# Fitting a helical minibinder to a Streptomyces DUF3224 protein

The binder covers a stretch of β-strands on its target, a DUF3224 domain-containing protein from an unclassified Streptomyces. Aromatic and other hydrophobic side chains line this surface, and loops bearing charged residues border it.

Target sequence: MSHAAGQFDNKSWDEKPLTAEGVAPKLHRAEVGNAYRGDIETEGSTVEYLLVYPEQEGAAVTFIGVEHITTTLAGRSGSFVLRHEGEFADGTVKADLTVVPGSGSGELAGLTGSGSFVMHMGKPAEWTLDYEV

Starting binder, 93 residues: MTPPEQARKILKQIEKAIKERDKELVYEKAKELHKVLQKIEVSEPDKKEMRALYKDLRANADLAMSTKGMGIVLGALHASIDRIKRLLKEKLQ

All structures here are computed models, and every binding outcome is a prediction drawn from them. Each round makes a few swaps in the best binder so far, called the reference. Swaps always refer to binder residues.

## Helices 3 and 4 and the loop between them

Q: How does L63Y/A76V/R86G compare with the reference, the starting binder?

A: It probably underperforms. In the reference, binder L63 on helix 3 rests against target F88, G91 and M121. On helix 4, A76 grazes target Y53, while R86 lies against target G22 and forms a salt bridge with E55. The variant has no reliable pose, but glycine cannot keep that bridge, and the two larger side chains may crowd the interface.

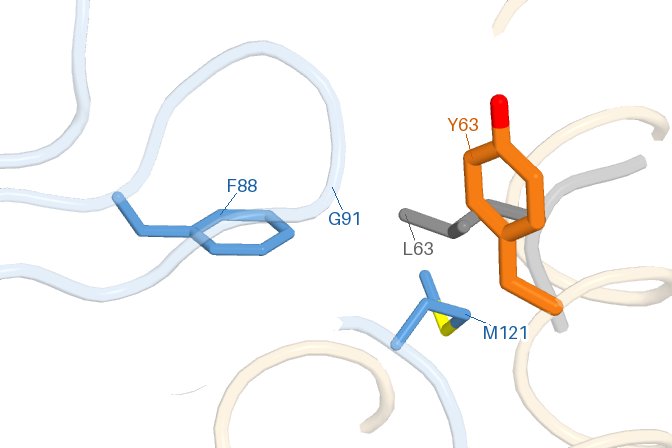
L63Y beside target F88, G91 and M121, with the old side chain gray, the new one orange and target residues blue. Throughout, dashed lines are the polar contacts of just the one model drawn; the discussion ignores those that don't recur across predictions.

Q: How does M70L/D82N/R83L alter recognition of the target?

A: Predicted recognition worsens sharply, and the binder's placement becomes uncertain. Binder D82 on helix 4 has a salt bridge to target K26, which neutral asparagine would give up. Leucine at 83 puts a greasy group near target P54 and acidic E55. Loop residue M70 has no lasting contact to lose.

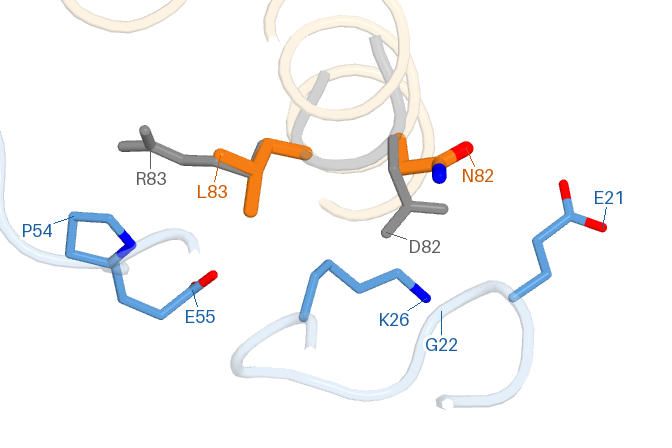
D82N and R83L overlaid on the earlier pose, near target G22, K26, P54 and E55.

Q: Is I72Q/G75F/R86S an upgrade for binding?

A: No, it is a large predicted downgrade, with no trustworthy pose. Binder I72 reaches from the loop to target W13, L51 and F88, a hydrophobic patch that should suit glutamine poorly. Phenylalanine may not fit where G75 skims the target, and serine at 86 forfeits the bridge to target E55.

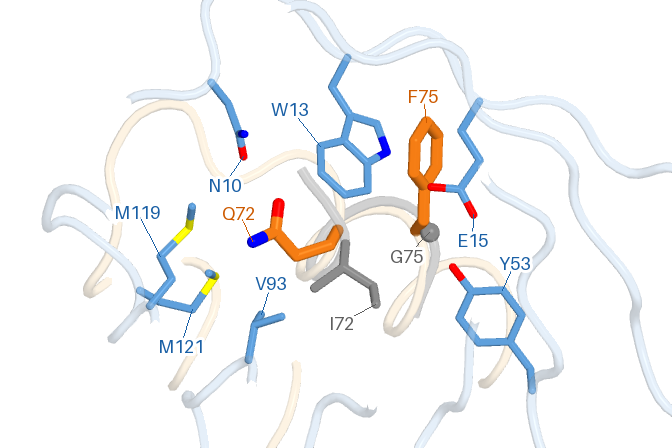
I72Q and G75F overlaid on the earlier pose, near target W13, E15, Y53 and M121.

Q: Is M70I/A76G/R83L likely to strengthen binding?

A: No, it probably weakens it greatly, and the model cannot place the variant reliably. The original residues touch the target lightly or not steadily, so their contacts explain little. Glycine may loosen helix 4, and R83L again removes a positive charge near target E55.

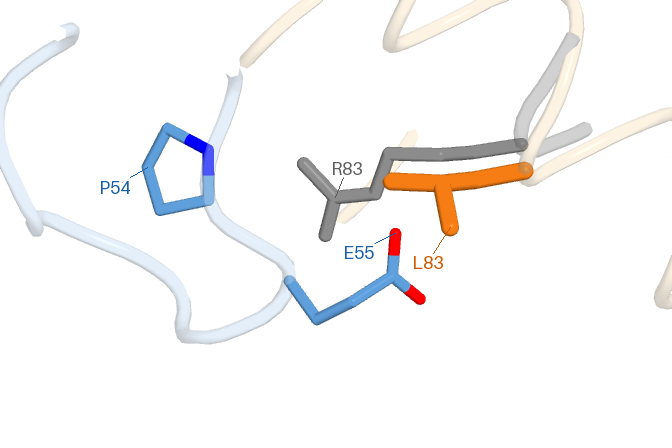
R83L overlaid on the earlier pose, beside target P54 and E55.

Q: Is L63F/G71E good or bad news for binding?

A: Bad news: predicted binding suffers and the pose is uncertain. Both aromatic replacements for binder L63 accompany losses, so its spot by target F88, G91 and M121 may be too tight for a ring. But G71E also puts an acid near target E15 and could strain the binder's loop.

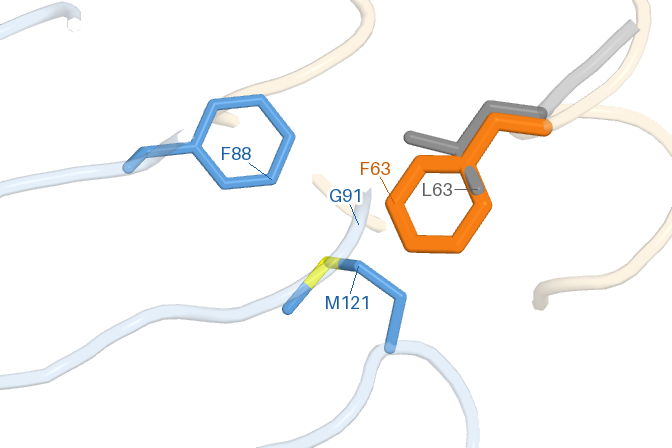
L63F overlaid on the earlier pose, against target F88, G91 and M121.

## The charged rim, the loop and the outer positions

Q: How does D46S/K85M fare against the reference?

A: It probably outperforms it and becomes the new reference. Neither D46 nor S46, on helix 3, holds a contact. K85M on helix 4 gives up a salt bridge to target E21, but binder K12 picks one up, and binder D82 no longer sits close to that like charge. Binder V73 and H78 gain packing on target F88 and H28, respectively. The benefit may come from this resettling, though neither swap can be singled out.

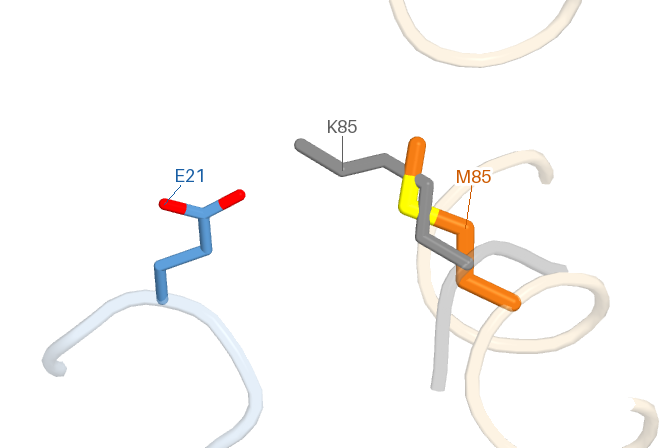
K85M beside target E21.

Q: What does K12M/I72T do to recognition?

A: Recognition is predicted to worsen greatly, with no dependable pose. K12M on helix 1 removes the new bridge to target E21. Binder I72 now nestles among target W13, L51, F63, F88 and M121, and the smaller, more polar threonine would probably fill this pocket poorly.

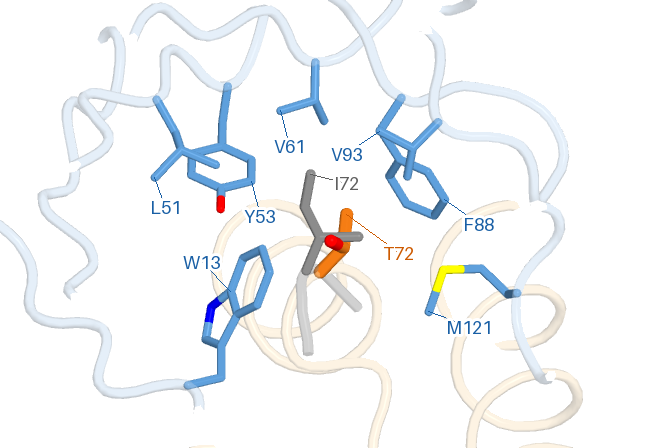
I72T overlaid on the earlier pose, near target W13, L51, F88 and M121.

Q: Is L53Y/R83A an upgrade over the reference?

A: No, the model makes it a steep downgrade and finds no secure placement. Binder R83 now donates a hydrogen bond to the backbone of target E55, which alanine's side chain cannot do. Binder L53 on helix 3 has no stable target contact, so any effect of tyrosine there may be indirect.

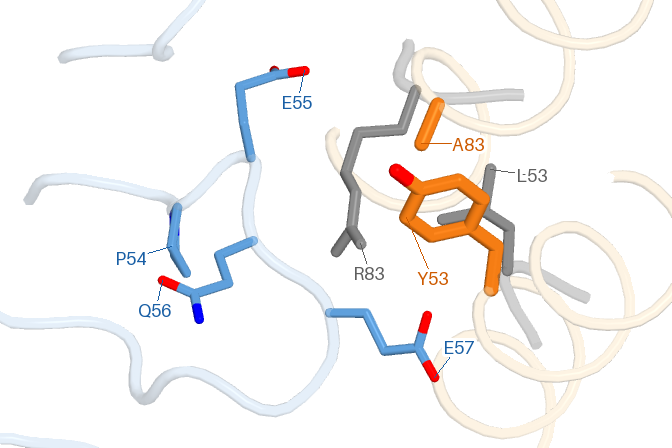
R83A and L53Y, with target P54, E55, Q56 and E57.

Q: Is E15D/I72T likely to strengthen binding?

A: No, it probably weakens it severely, again leaving the pose unresolved. Binder E15 on helix 1 sits near the like charge of target E21, and aspartate keeps that charge. Two large losses now share I72T, which suggests that the pocket dislikes threonine, although the swap is never tested alone.

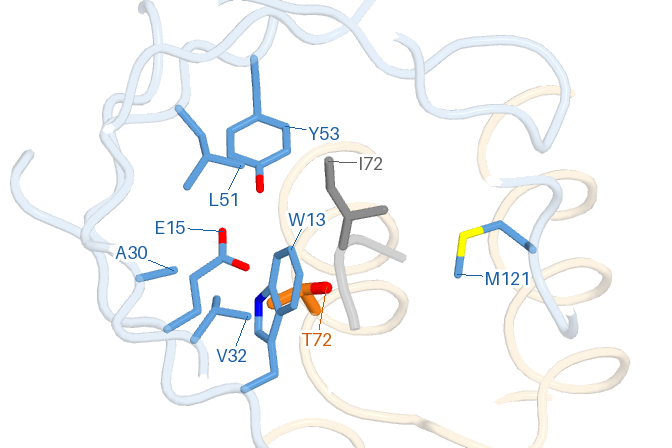
I72T overlaid on the earlier pose, near target W13, E15, L51 and M121.

Q: What is the news for binding with P3L/K23Q/E90K?

A: Predicted binding suffers. These positions, on helices 1, 2 and 4, make no persistent contact with the target before or after the swaps. The contacts do not explain the loss.

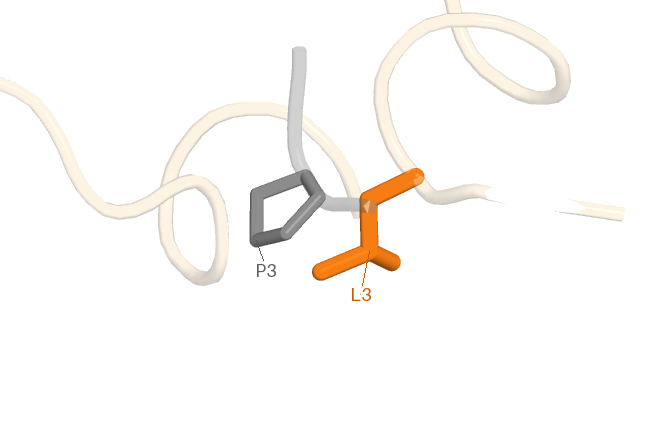
P3L, with no target residue close enough to draw.

Q: How does R21K/R83I measure up to the reference?

A: It probably falls far short, and no convincing pose emerges. Binder R21, in a loop, hydrogen-bonds to the backbone of target W13, and lysine keeps the charge but may lack the reach or geometry. Isoleucine at 83 cannot supply the side-chain hydrogen bond to the backbone of target E55.

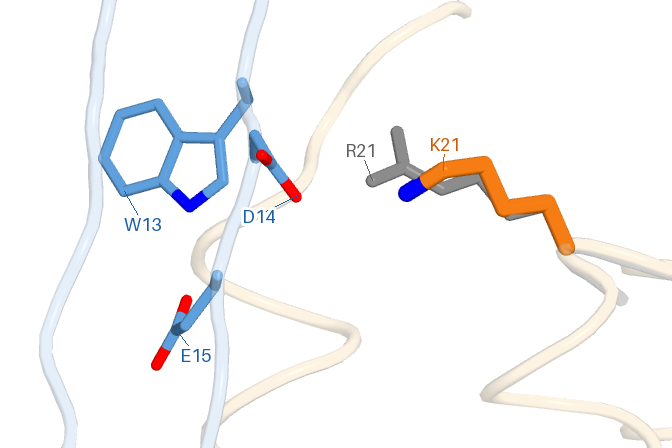
R21K overlaid on the earlier pose, beside target W13, D14 and E15.

Q: How does P3L/K23Q/L37Y change recognition?

A: Modelled recognition worsens. None of these positions on helices 1 and 2 engages the target in either design, yet binder I72 loses its packing on target F63, and binder V73 on target F88. Distant swaps may be shifting how the loop sits.

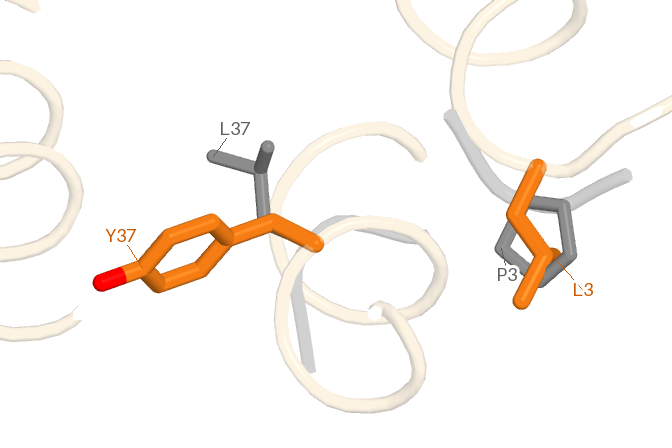
P3L and L37Y, with no target residue close enough to draw.

Q: Would N60L/A76V/R86E be an upgrade?

A: No, it is predicted to be a major downgrade, with no settled pose. Binder N60 on helix 3 only brushes target F88, and A76 brushes target Y53 and F88. Branched valine may suit helix 4 poorly. R86E replaces the partner of target E55 with a like charge, plausibly turning attraction into repulsion.

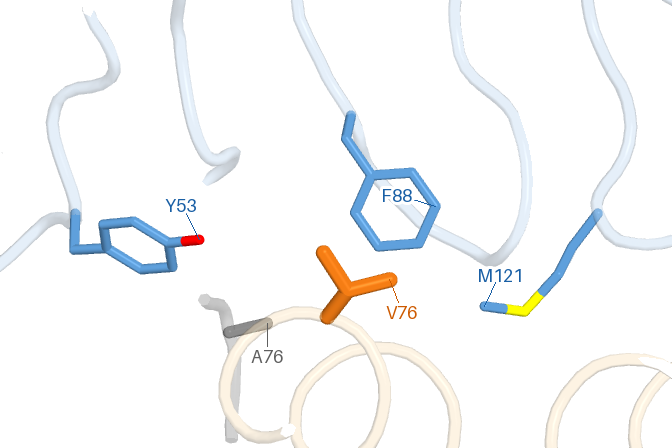
A76V near target Y53, F88 and M121.

## The hydrophobic pocket and the face of helix 4

Q: Is K12M/I72F/A79N likely to strengthen binding?

A: Yes, very likely by a wide margin, and this becomes the reference. Binder F72 keeps the isoleucine's partners and also reaches target Y49, V93 and M119, suggesting that a ring fills the pocket more completely. On helix 4, N79 keeps alanine's contact with target Y53 and adds a hydrogen bond to the backbone of P54. Binder R83 now leans on target E55.

There are losses too. M12 gives up the bridge to target E21, binder L63 and H78 come away from target F88 and H28, and binder D82 loses its hydrogen bond to the backbone of target G22. The fuller pocket is a plausible source of the gain, but the swaps arrive together.

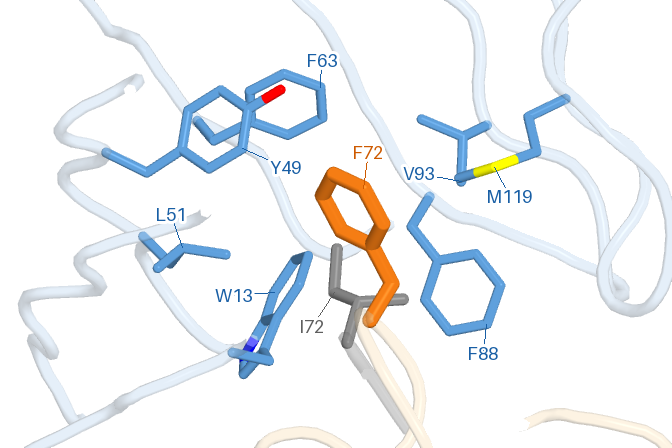
I72F among target W13, Y49, L51, F63, F88, V93 and M119.

Q: Does F72Y/D82Y/R83K bring good or bad news for binding?

A: Good news: predicted binding rises, and all three swaps carry forward. Binder Y72 keeps the ring's contacts except target L51 and adds a hydrogen bond to target Y49, so its hydroxyl has a partner in the pocket. Y82 trades the salt bridge with target K26 for packing along target G22, A24 and K26, plus a hydrogen bond to the G22 backbone. K83 stays against target E55 and bonds to the backbones of P54 and E55, while binder N79 loses its bond to P54. Any of the swaps could contribute.

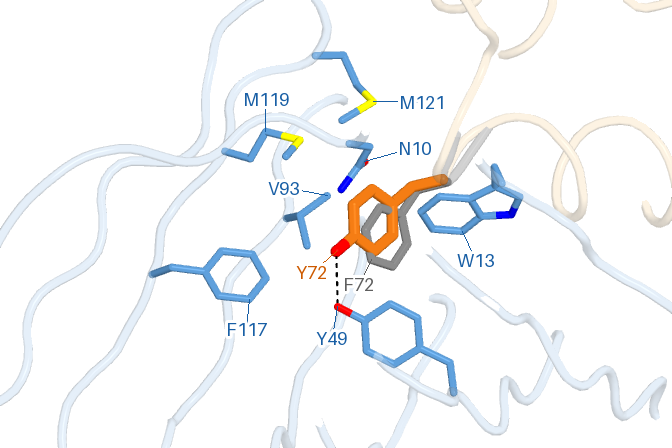
F72Y among target W13, Y49, V93, F117, M119 and M121.

Q: How does A30K/Y72I/N79A compare with the reference?

A: It probably underperforms by a long way, with no reliable pose. Returning to isoleucine at 72 removes the ring and the hydroxyl that bonds to target Y49. N79A shortens a side chain resting on target Y53. Binder A30 on helix 2 has no steady contact, though a lysine there might disturb the fold.

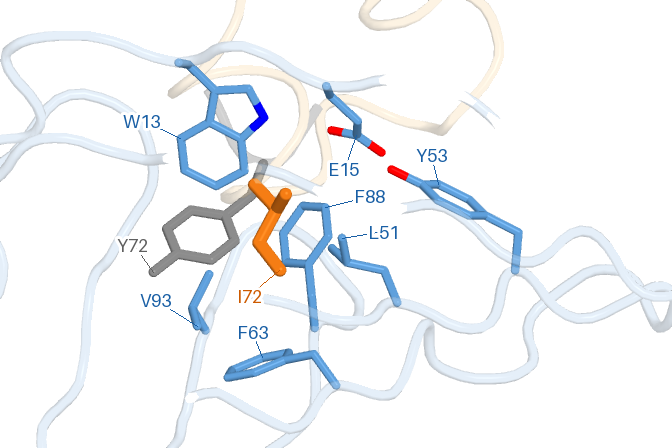
Y72I among target W13, L51, F63, F88 and V93.

Q: How does K23Q/Y72I/K83R affect recognition?

A: Predicted recognition worsens sharply, and the placement is again uncertain. Binder K23 makes no lasting contact, and K83R keeps the charge but may change the bonds to the backbones of target P54 and E55. Y72I is common to this loss and the previous one, which points to the ring's importance without isolating it.

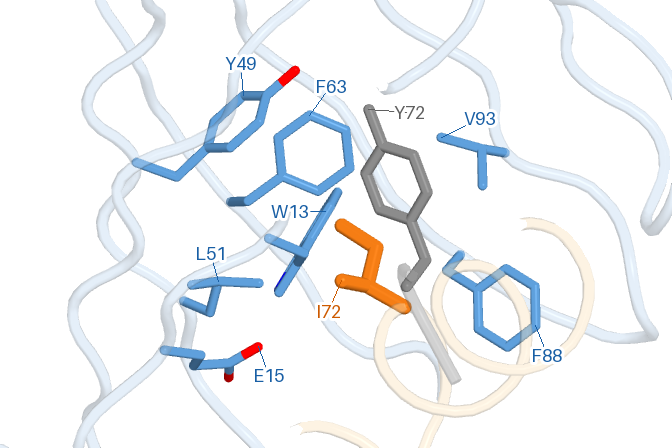
Y72I among target W13, Y49, F63, F88 and V93.

## The whole interface

The best design comes from the F72Y/D82Y/R83K round and carries K12M/D46S/I72Y/A79N/D82Y/R83K/K85M relative to the start. It is predicted to bind far better than the starting binder, with a confidently modelled interface.

Final binder: MTPPEQARKILMQIEKAIKERDKELVYEKAKELHKVLQKIEVSEPSKKEMRALYKDLRANADLAMSTKGMGYVLGALHNSIYKIMRLLKEKLQ

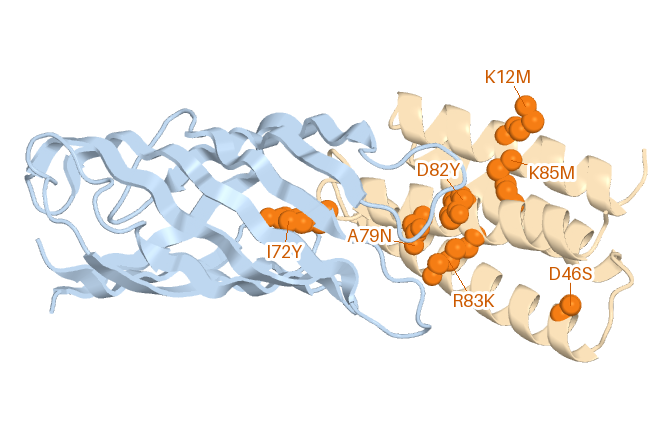
The final complex, with the target pale blue, the binder pale orange and side chains that differ from the start as orange spheres.

The predictions favor an aromatic ring at binder position 72, set among target W13, Y49, F63, F88, V93, M119 and M121. The best design uses tyrosine, which also hydrogen-bonds to target Y49. Around this pocket, binder L63, T67 and V73 provide compact packing, and binder R21 holds the backbone of target W13.

Along helix 4, the favored design has asparagine at 79 against target Y53 and tyrosine at 82 against target G22, A24 and K26. Positive, hydrogen-bonding side chains at 83 and 86 meet target P54 and E55. Salt bridges to target E21 and K26 appear dispensable.

Because every round combines swaps, the warnings are inferences. The predictions disfavor threonine or glutamine at 72 or a return to isoleucine, rings at 63, valine or glycine at 76, nonpolar residues at 83, and loss of the positive charge at 86. Swaps away from the interface also call for care, since they can lower predicted binding without touching the target.